User: Which surface of CdiI, a ribonuclease toxin immunity protein from Gammaproteobacteria, does this nanobody cover?

Target: MNELFGQPYNEADPCWVVMCYMDIMYSDGRFIRAIECIVNRWGYSTDGAYCNFPDENSPFDEEHFEGVEFSYGYPPKDEDTIVVSEAVCSKFIRLACEKYLQRHPGTIKGTVLFSLL

Starting binder: EVQLLESGGGEVQPGGSLRLSCAASGFIERLDLLSWYRQAPGKQREWVSTIYRERINLYAESVKGRFTISRDNAKNTLYLQMSSLRAEDTAVYYCAADSLESDGESSGDDDDVKYWGQGTLVTVKP

Structure prediction before any mutation:
């Protein structure tokens, strides 16, 4: 299985973008790095999957949001972008990490992931 | 292509200390997981220690408190400081590396090690 949450996503749930992001990071072998960056509020993006944190000091108004922004696409479109609360983001991190650890029990990478939380 | 070369192995008395080094041919800072493994004669290779970037150090229970893993990105080198050595620490020690930024071609967990060193022998006299 190449996906933690797995397609098809429920399109009625706008948080599908978050699940898609996590699945892309997992399938690309970048999941642990992505989790590290998100828990440290750095954000982490690739070509086609984006996680951004607000920057109150940015000259750009679109970086003055509240929460954590997730986007899909190259380039991303507004309908494939969501801003979630940090609480919702943390819930998805926990769920994605639980799925990862369930698939990779007793591994060094799993222990590293657990230590980042 | 990263080549890893271990050094610092040798003979030591019980309770003694050694520092192992692992020199890398490429920029070590691009390697997210750096590990030490060891293999005693007639046994399977076993994990000893891992450092994730410069943030998280992990140790096997059998070496915790006695061994310290570290890295020096400027010298392109991974270290294992071994103290309070025991006869059961006798083994060939291997440096190992992986990058989390591979293109999703990883083969899985412990099989994900992409680069192995040739090994350095540590002998703790009985």
């Amino acid at each position: 299985m190449n996906e933690l949450f797995g397609q098809p996503y429920n399109e009625a749930d706008p948080c599908w973008v978050v699940m898609c992001y996590m699945d892309i990071m997992y399938s690309d072998g970048r999941f642990i790095r992505a989790i590290e960056c998100i828990v440290n509020r750095w954000g982490y993006s690739t070509d086609g999957a984006y996680c951004n944190f607000p920057d109150e000091n940015s000259p750009f108004d679109e970086e003055h949001f509240e929460g954590v922004e997730f986007s899909y696409g190259y380039p991303p479109k507004d309908e494939d972008t969501i801003v979630v609360s940090e609480a919702v983001c943390s819930k998805f991190i926990r769920l994605a990490c639980e799925k990862y650890l369930q698939r990779h029990p007793g591994t060094i990478k799993g222990t590293v992931l657990f230590s980042l939380l | 292509e990263v080549q890893l070369l271990e050094s610092g192995g040798g003979e030591v008395q019980p309770g003694g200390s050694l520092r192992l080094s692992c020199a890398a041919s490429g920029f070590i800072e691009r390697l997210d997981l750096l590990s030490w493994y060891r293999q005693a004669p007639g046994k399977q290779r076993e994990w000893v220690s891992t450092i994730y970037r410069e943030r998280i150090n992990l140790y096997a229970e059998s070496v915790k408190g006695r061994f310290t893993i570290s890295r020096d990105n400027a010298k392109n080198t991974l270290y294992l400081q071994m103290s309070s050595l025991r006869a059961e620490d006798t083994a060939v020690y291997y440096c190992a590396a992986d990058s989390l930024e591979s293109d999703g071609e990883s083969s899985g967990d412990d099989d994900d090690v992409k680069y192995w060193g040739q090994g350095t022998l540590v002998t703790v006299k009985p």

Model: It covers a mostly helical face, where the target's hydrophobic I32, I108, V112 and L116 lie beside charged R33, E36 and K109. Numbering is sequential along each chain, not an antibody scheme. All structures and effects on binding here are predicted by a model, not measured.

User: What does D103G do in CDR3, where the aspartate has no steady target contact?

Model: It is predicted to be neutral. Glycine only grazes target D28, so this position probably contributes little. The starting binder remains the template, the best design so far, on which each round builds.

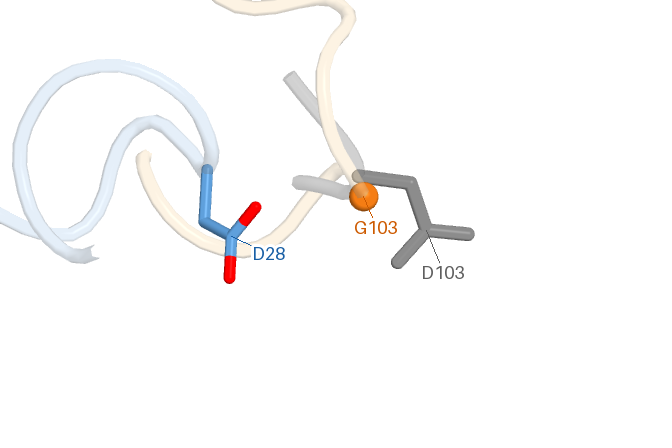
D103G near target D28, with the old side chain gray, the new one orange and target residues blue. Only one of the repeated predictions is pictured each time, with dashes for its possible hydrogen bonds; the discussion ignores those that don't recur across predictions.

User: And R53E+I56Y+D103H? In CDR2, R53 lies against the target's like-charged R33, and I56 against its S115 and L116.

Model: The variant ranks worse, and cannot be placed reliably on the target. Tyrosine may be too bulky at 56, but the three mutations cannot be separated.

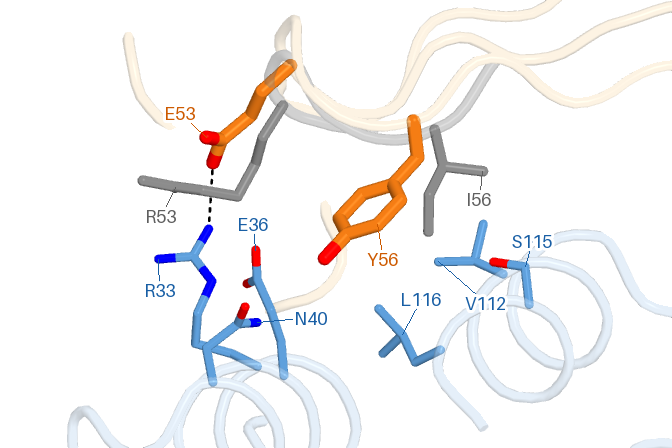
I56Y and R53E with target R33, E36, S115 and L116.

User: Y52 in CDR2 rests on target I32, E36, V112 and L116, and hydrogen-bonds to E36. What about Y52N?

Model: Predicted binding is far weaker, with no dependable binding mode. Asparagine is probably too short and polar to replace a ring that covers hydrophobic surface while reaching the glutamate.

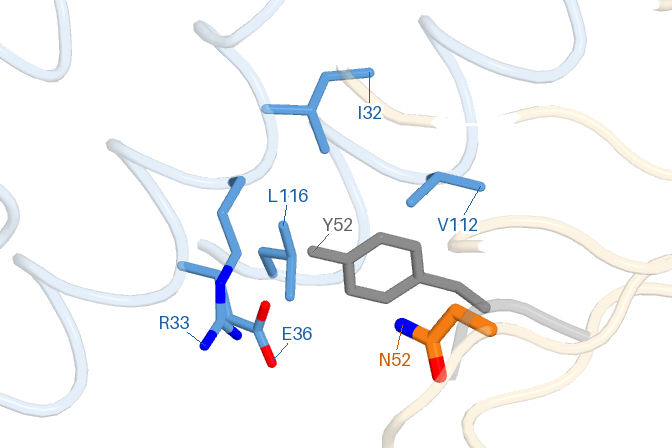
Y52N laid onto the template's pose, with target I32, E36, V112 and L116.

User: What if those CDR2 contacts change together, in Y52I+R53Q+I56T?

Model: That scores below the template, and its placement is uncertain. Isoleucine is hydrophobic but cannot donate tyrosine's hydrogen bond, which is one possible cause among the three changes.

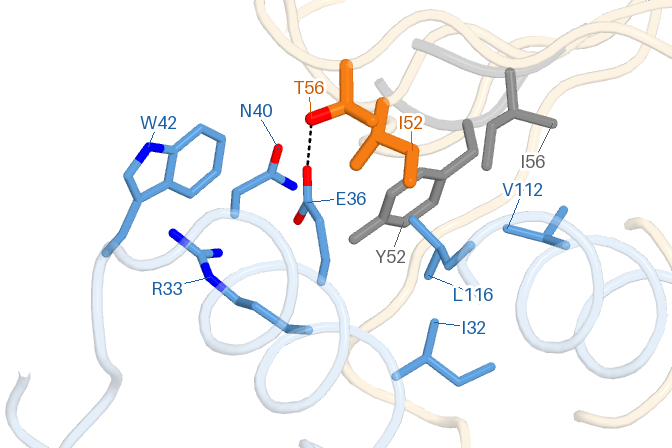
Y52I and I56T with target I32, E36, V112 and L116.

User: T50 in CDR2 touches target I108. How does T50V+Y52R+R53W fare?

Model: It ranks far worse, with no trustworthy contacts to read. Losing the tyrosine is again a suspect, though this round does not isolate it.

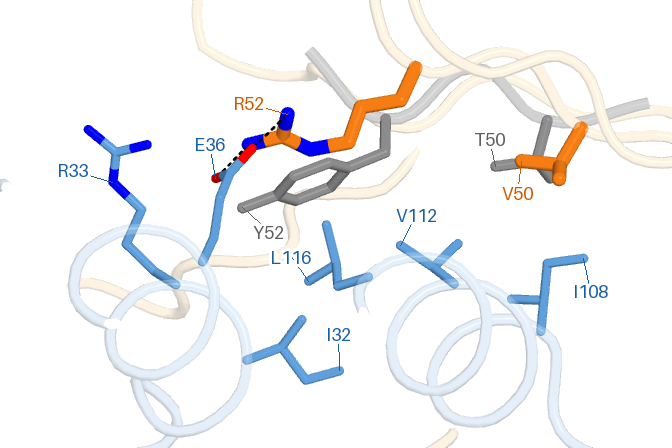
Y52R and T50V with target R33, E36, I108 and V112.

User: And T50V+I56L+G104H? The first two sites touch target I108, S115 and L116, while G104 in CDR3 has no regular partner.

Model: It ranks about level, so the template stays. Binder V50 and L56 keep those contacts, binder H104 stays free, and L58 now reaches target S115. Aliphatic side chains of similar size appear tolerated at 50 and 56.

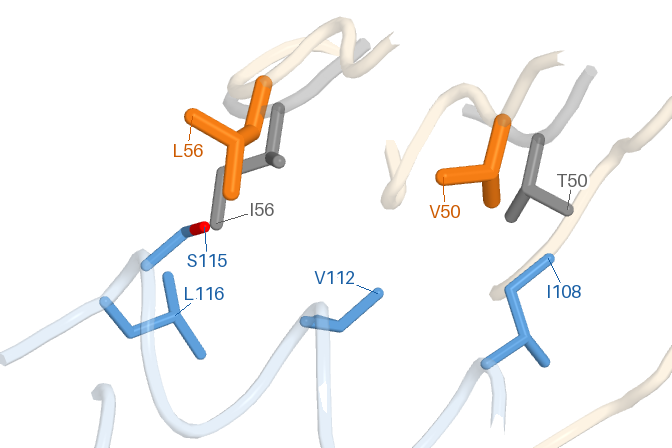
I56L and T50V with target I108, V112, S115 and L116.

User: L100 in CDR3 only brushes target G29, R30 and R33. What does L100I do?

Model: It is predicted to be beneficial and becomes the template. I100 settles against target I32, K109 and V112, suggesting that its earlier branching fits this patch better. Binder E101 now meets target R33, and S102 forms a backbone-to-backbone hydrogen bond with target G29. Meanwhile, binder Y52 and R55 stop packing against target I32 and E36, respectively.

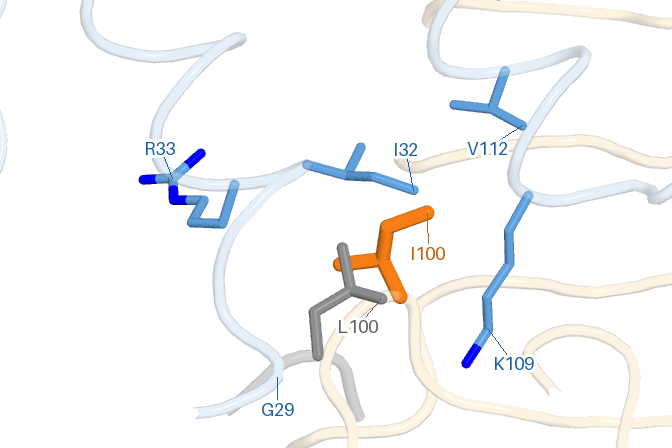
L100I with target G29, I32, R33, K109 and V112.

User: What about Y52L+I56V+G104I? Y52 now contacts target E36 and V112, I56 meets S115 and L116, and G104 skims S27 and D28.

Model: It is predicted to bind far worse. L52 and V56 hardly reach those partners, I104 only grazes target K109, and I100 loses target V112. New salt bridges from binder R53 and E101 to target E36 and R33 apparently cannot make up for the looser packing.

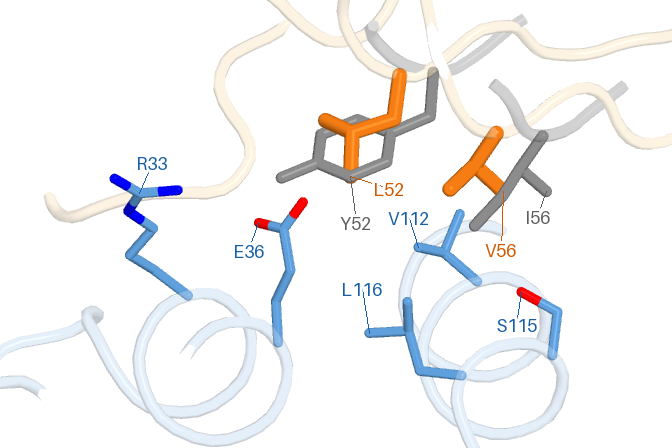
Y52L and I56V with target E36, V112, S115 and L116.

User: L58 in CDR2 lies on target T111 and V112. What of L58F+I100Y+S102N, which also alters the CDR3 residues meeting target I32 and G29?

Model: It scores far below the template, without a credible docking. The two aromatic rings may crowd sites suited to smaller side chains, though neither can be blamed alone.

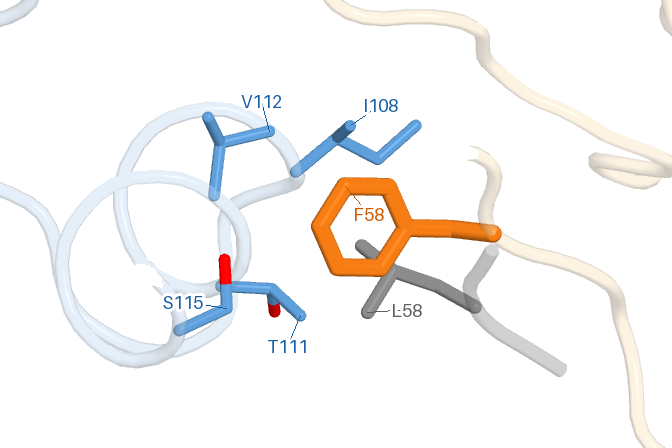
L58F with target I108, T111, V112 and S115.

User: And L58G alone, removing the side chain that covers target T111 and V112?

Model: Predicted binding is far weaker. G58 has no lasting contact, and binder S99 loses its backbone hydrogen bond to target K109. Binder L33 and Y37 gain target I108, and R53 pairs with target E36, but these seem a poor substitute for leucine's packing.

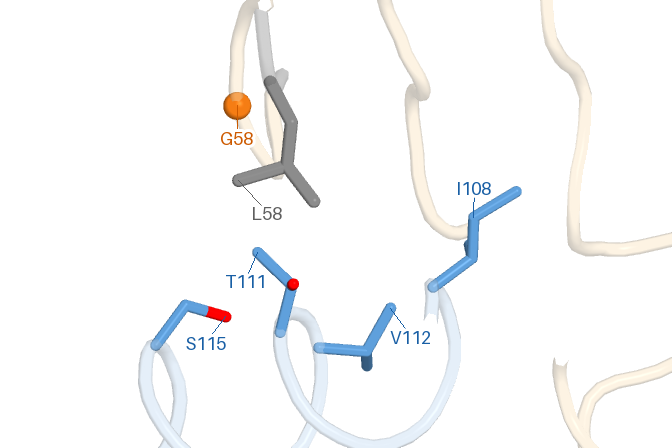
L58G with target I108, T111, V112 and S115.

User: E105 in CDR3 has no stable target partner. What does E105P change?

Model: It is predicted to be neutral and is not adopted. Proline lies against target N2, Y26 and S27, and binder S106 gains a backbone hydrogen bond to target H104. Extra contacts need not improve the ranking.

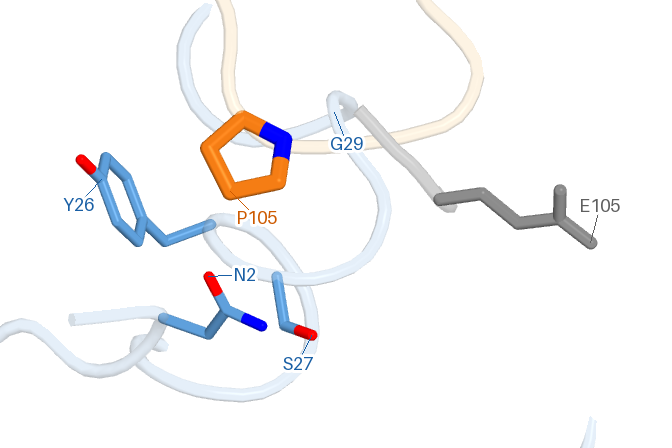
E105P with target N2, Y26 and S27, the old binder laid onto the new pose.

User: And R53G+E105P+G108D? R53 still sits near target R33, and G108 in CDR3 has a backbone hydrogen bond to target H104.

Model: This ranks better, and all three enter the template. G53 and D108 make no steady contact, and P105 lightly touches target N2, Y26 and S27. Target R33, however, gains salt bridges from binder D32 and E101 and a hydrogen bond from Y52. Removing the neighboring positive charge plausibly frees it for these partners, but R53G is not tested alone.

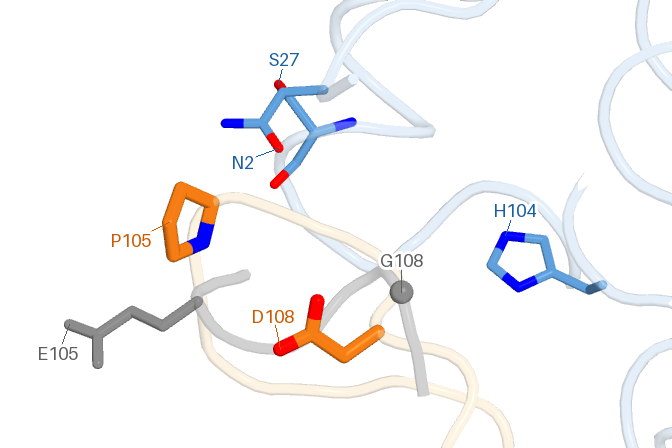
E105P and G108D with target N2, S27 and H104.

User: L33 in CDR1 leans on target K109. How does L33E do?

Model: It is predicted to be strongly deleterious, leaving no reliable pose. Although glutamate could pair with lysine, leucine probably covers the lysine's hydrocarbon stem, where burying a charge would be costly.

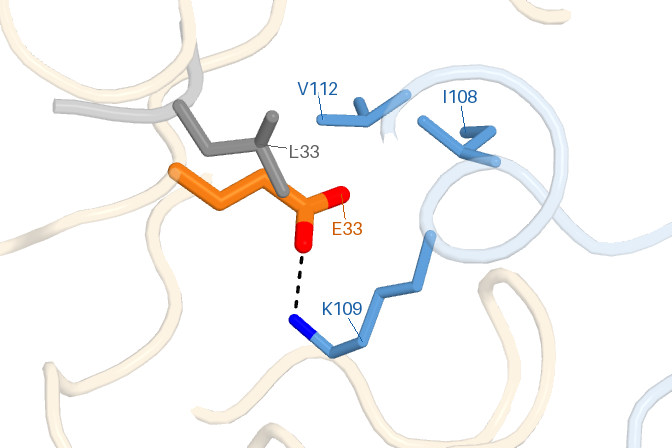
L33E with target I108, K109 and V112.

User: What about L58Y+S107V+D108H? L58 touches target T111, while the two CDR3 residues have no steady partners.

Model: It is predicted to bind worse. Y58 covers target T111, V112 and S115 and hydrogen-bonds to S115, but binder I56 loses S115 and L116. V107 skims target H104 and T107, and H108 skims T107. The larger ring may displace I56, though the other mutations could contribute.

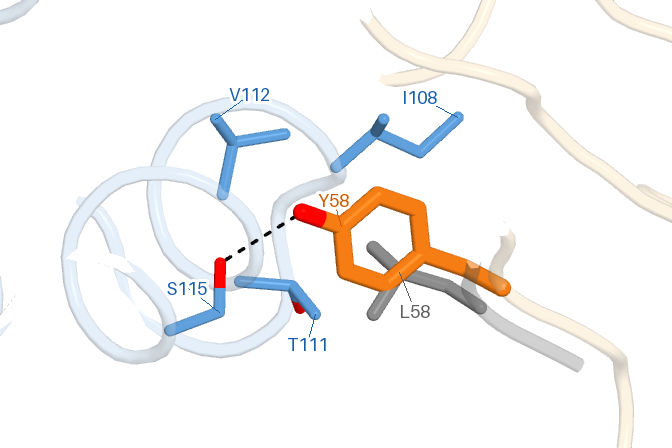
L58Y with target I108, T111, V112 and S115.

User: E101 in CDR3 lies against target R33 in a salt bridge. What does E101D do?

Model: Predicted binding is stronger, making this the template. Aspartate keeps the bridge and also contacts target R30, which gains a backbone hydrogen bond from binder S102. The shorter side chain may draw the loop closer to both arginines.

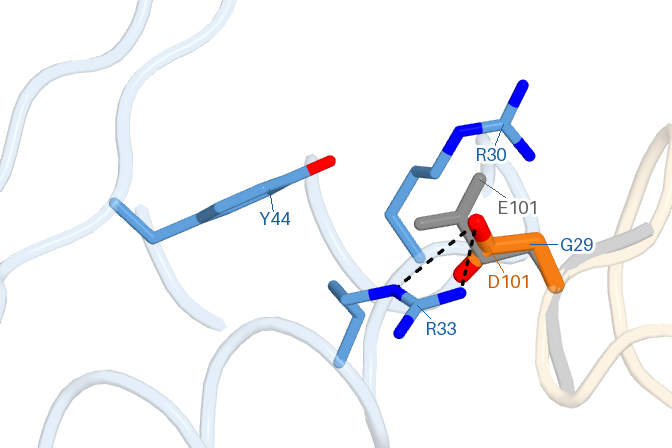
E101D with target G29, R30, R33 and Y44.

User: S106 in CDR3 hydrogen-bonds to target Y100 and, through the backbone, to target H104. What about S106G?

Model: It scores about the same, and the template keeps serine. Glycine holds neither contact, so those bonds probably add little, perhaps because water can replace them.

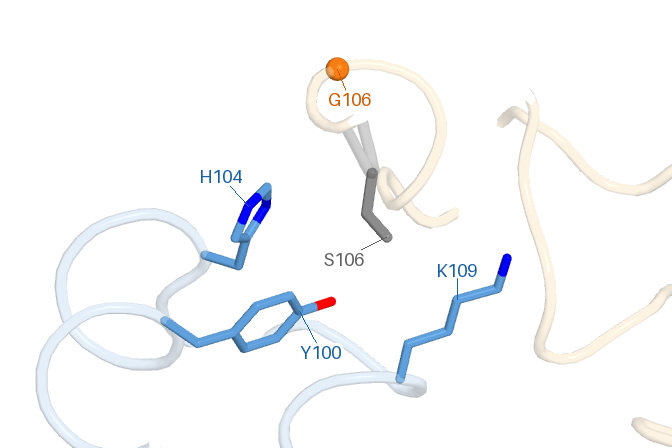
S106G with target Y100, H104 and K109.

User: And G104D, where the glycine brushes target Y26, S27, D28 and G29?

Model: It is predicted to be neutral and is not kept. Aspartate finds no steady partner. Binder D101 gains a backbone hydrogen bond to target K109, while P105 loses target N2 and S106 loses its bond to target Y100. These shifts may cancel.

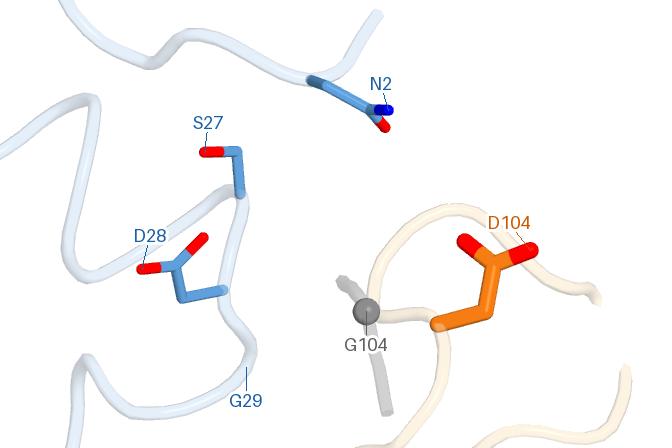
G104D with target N2, S27, D28 and G29.

User: Which design ranks best overall?

Model: The one carrying R53G+L100I+E101D+E105P+G108D. It ranks far better than the start, and its interface is predicted with confidence.

Its sequence: EVQLLESGGGEVQPGGSLRLSCAASGFIERLDLLSWYRQAPGKQREWVSTIYGERINLYAESVKGRFTISRDNAKNTLYLQMSSLRAEDTAVYYCAADSIDSDGPSSDDDDDVKYWGQGTLVTVKP

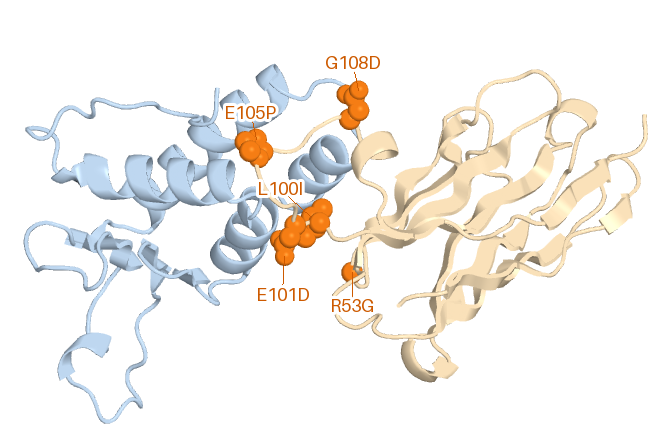
The whole final complex, target pale blue and binder pale orange, with side chains that differ from the start as orange spheres.

User: What does this target want from a binder?

Model: The predictions favor closely fitted, largely hydrophobic packing along the target helix from I108 to L116, supplied by binder L33, framework W47, T50, I56, L58 and I100. Valine at 50 and leucine at 56 appear acceptable. Tyrosine is favored at 52, where it covers target V112 and hydrogen-bonds to R33 and E36. Every variant replacing it ranks worse.

Around target R30 and R33, the predictions favor acidic partners, binder D32 and the short D101, and probably no competing positive charge at 53. They disfavor glutamate at binder 33 and glycine at 58. Aromatic rings at 58 or 100 also look unfavorable, although they appear only in combinations. Single mutations at binder 103 to 106 leave predicted binding about the same, so that stretch seems to matter less than the hydrophobic fit and the pairing with the target's arginines.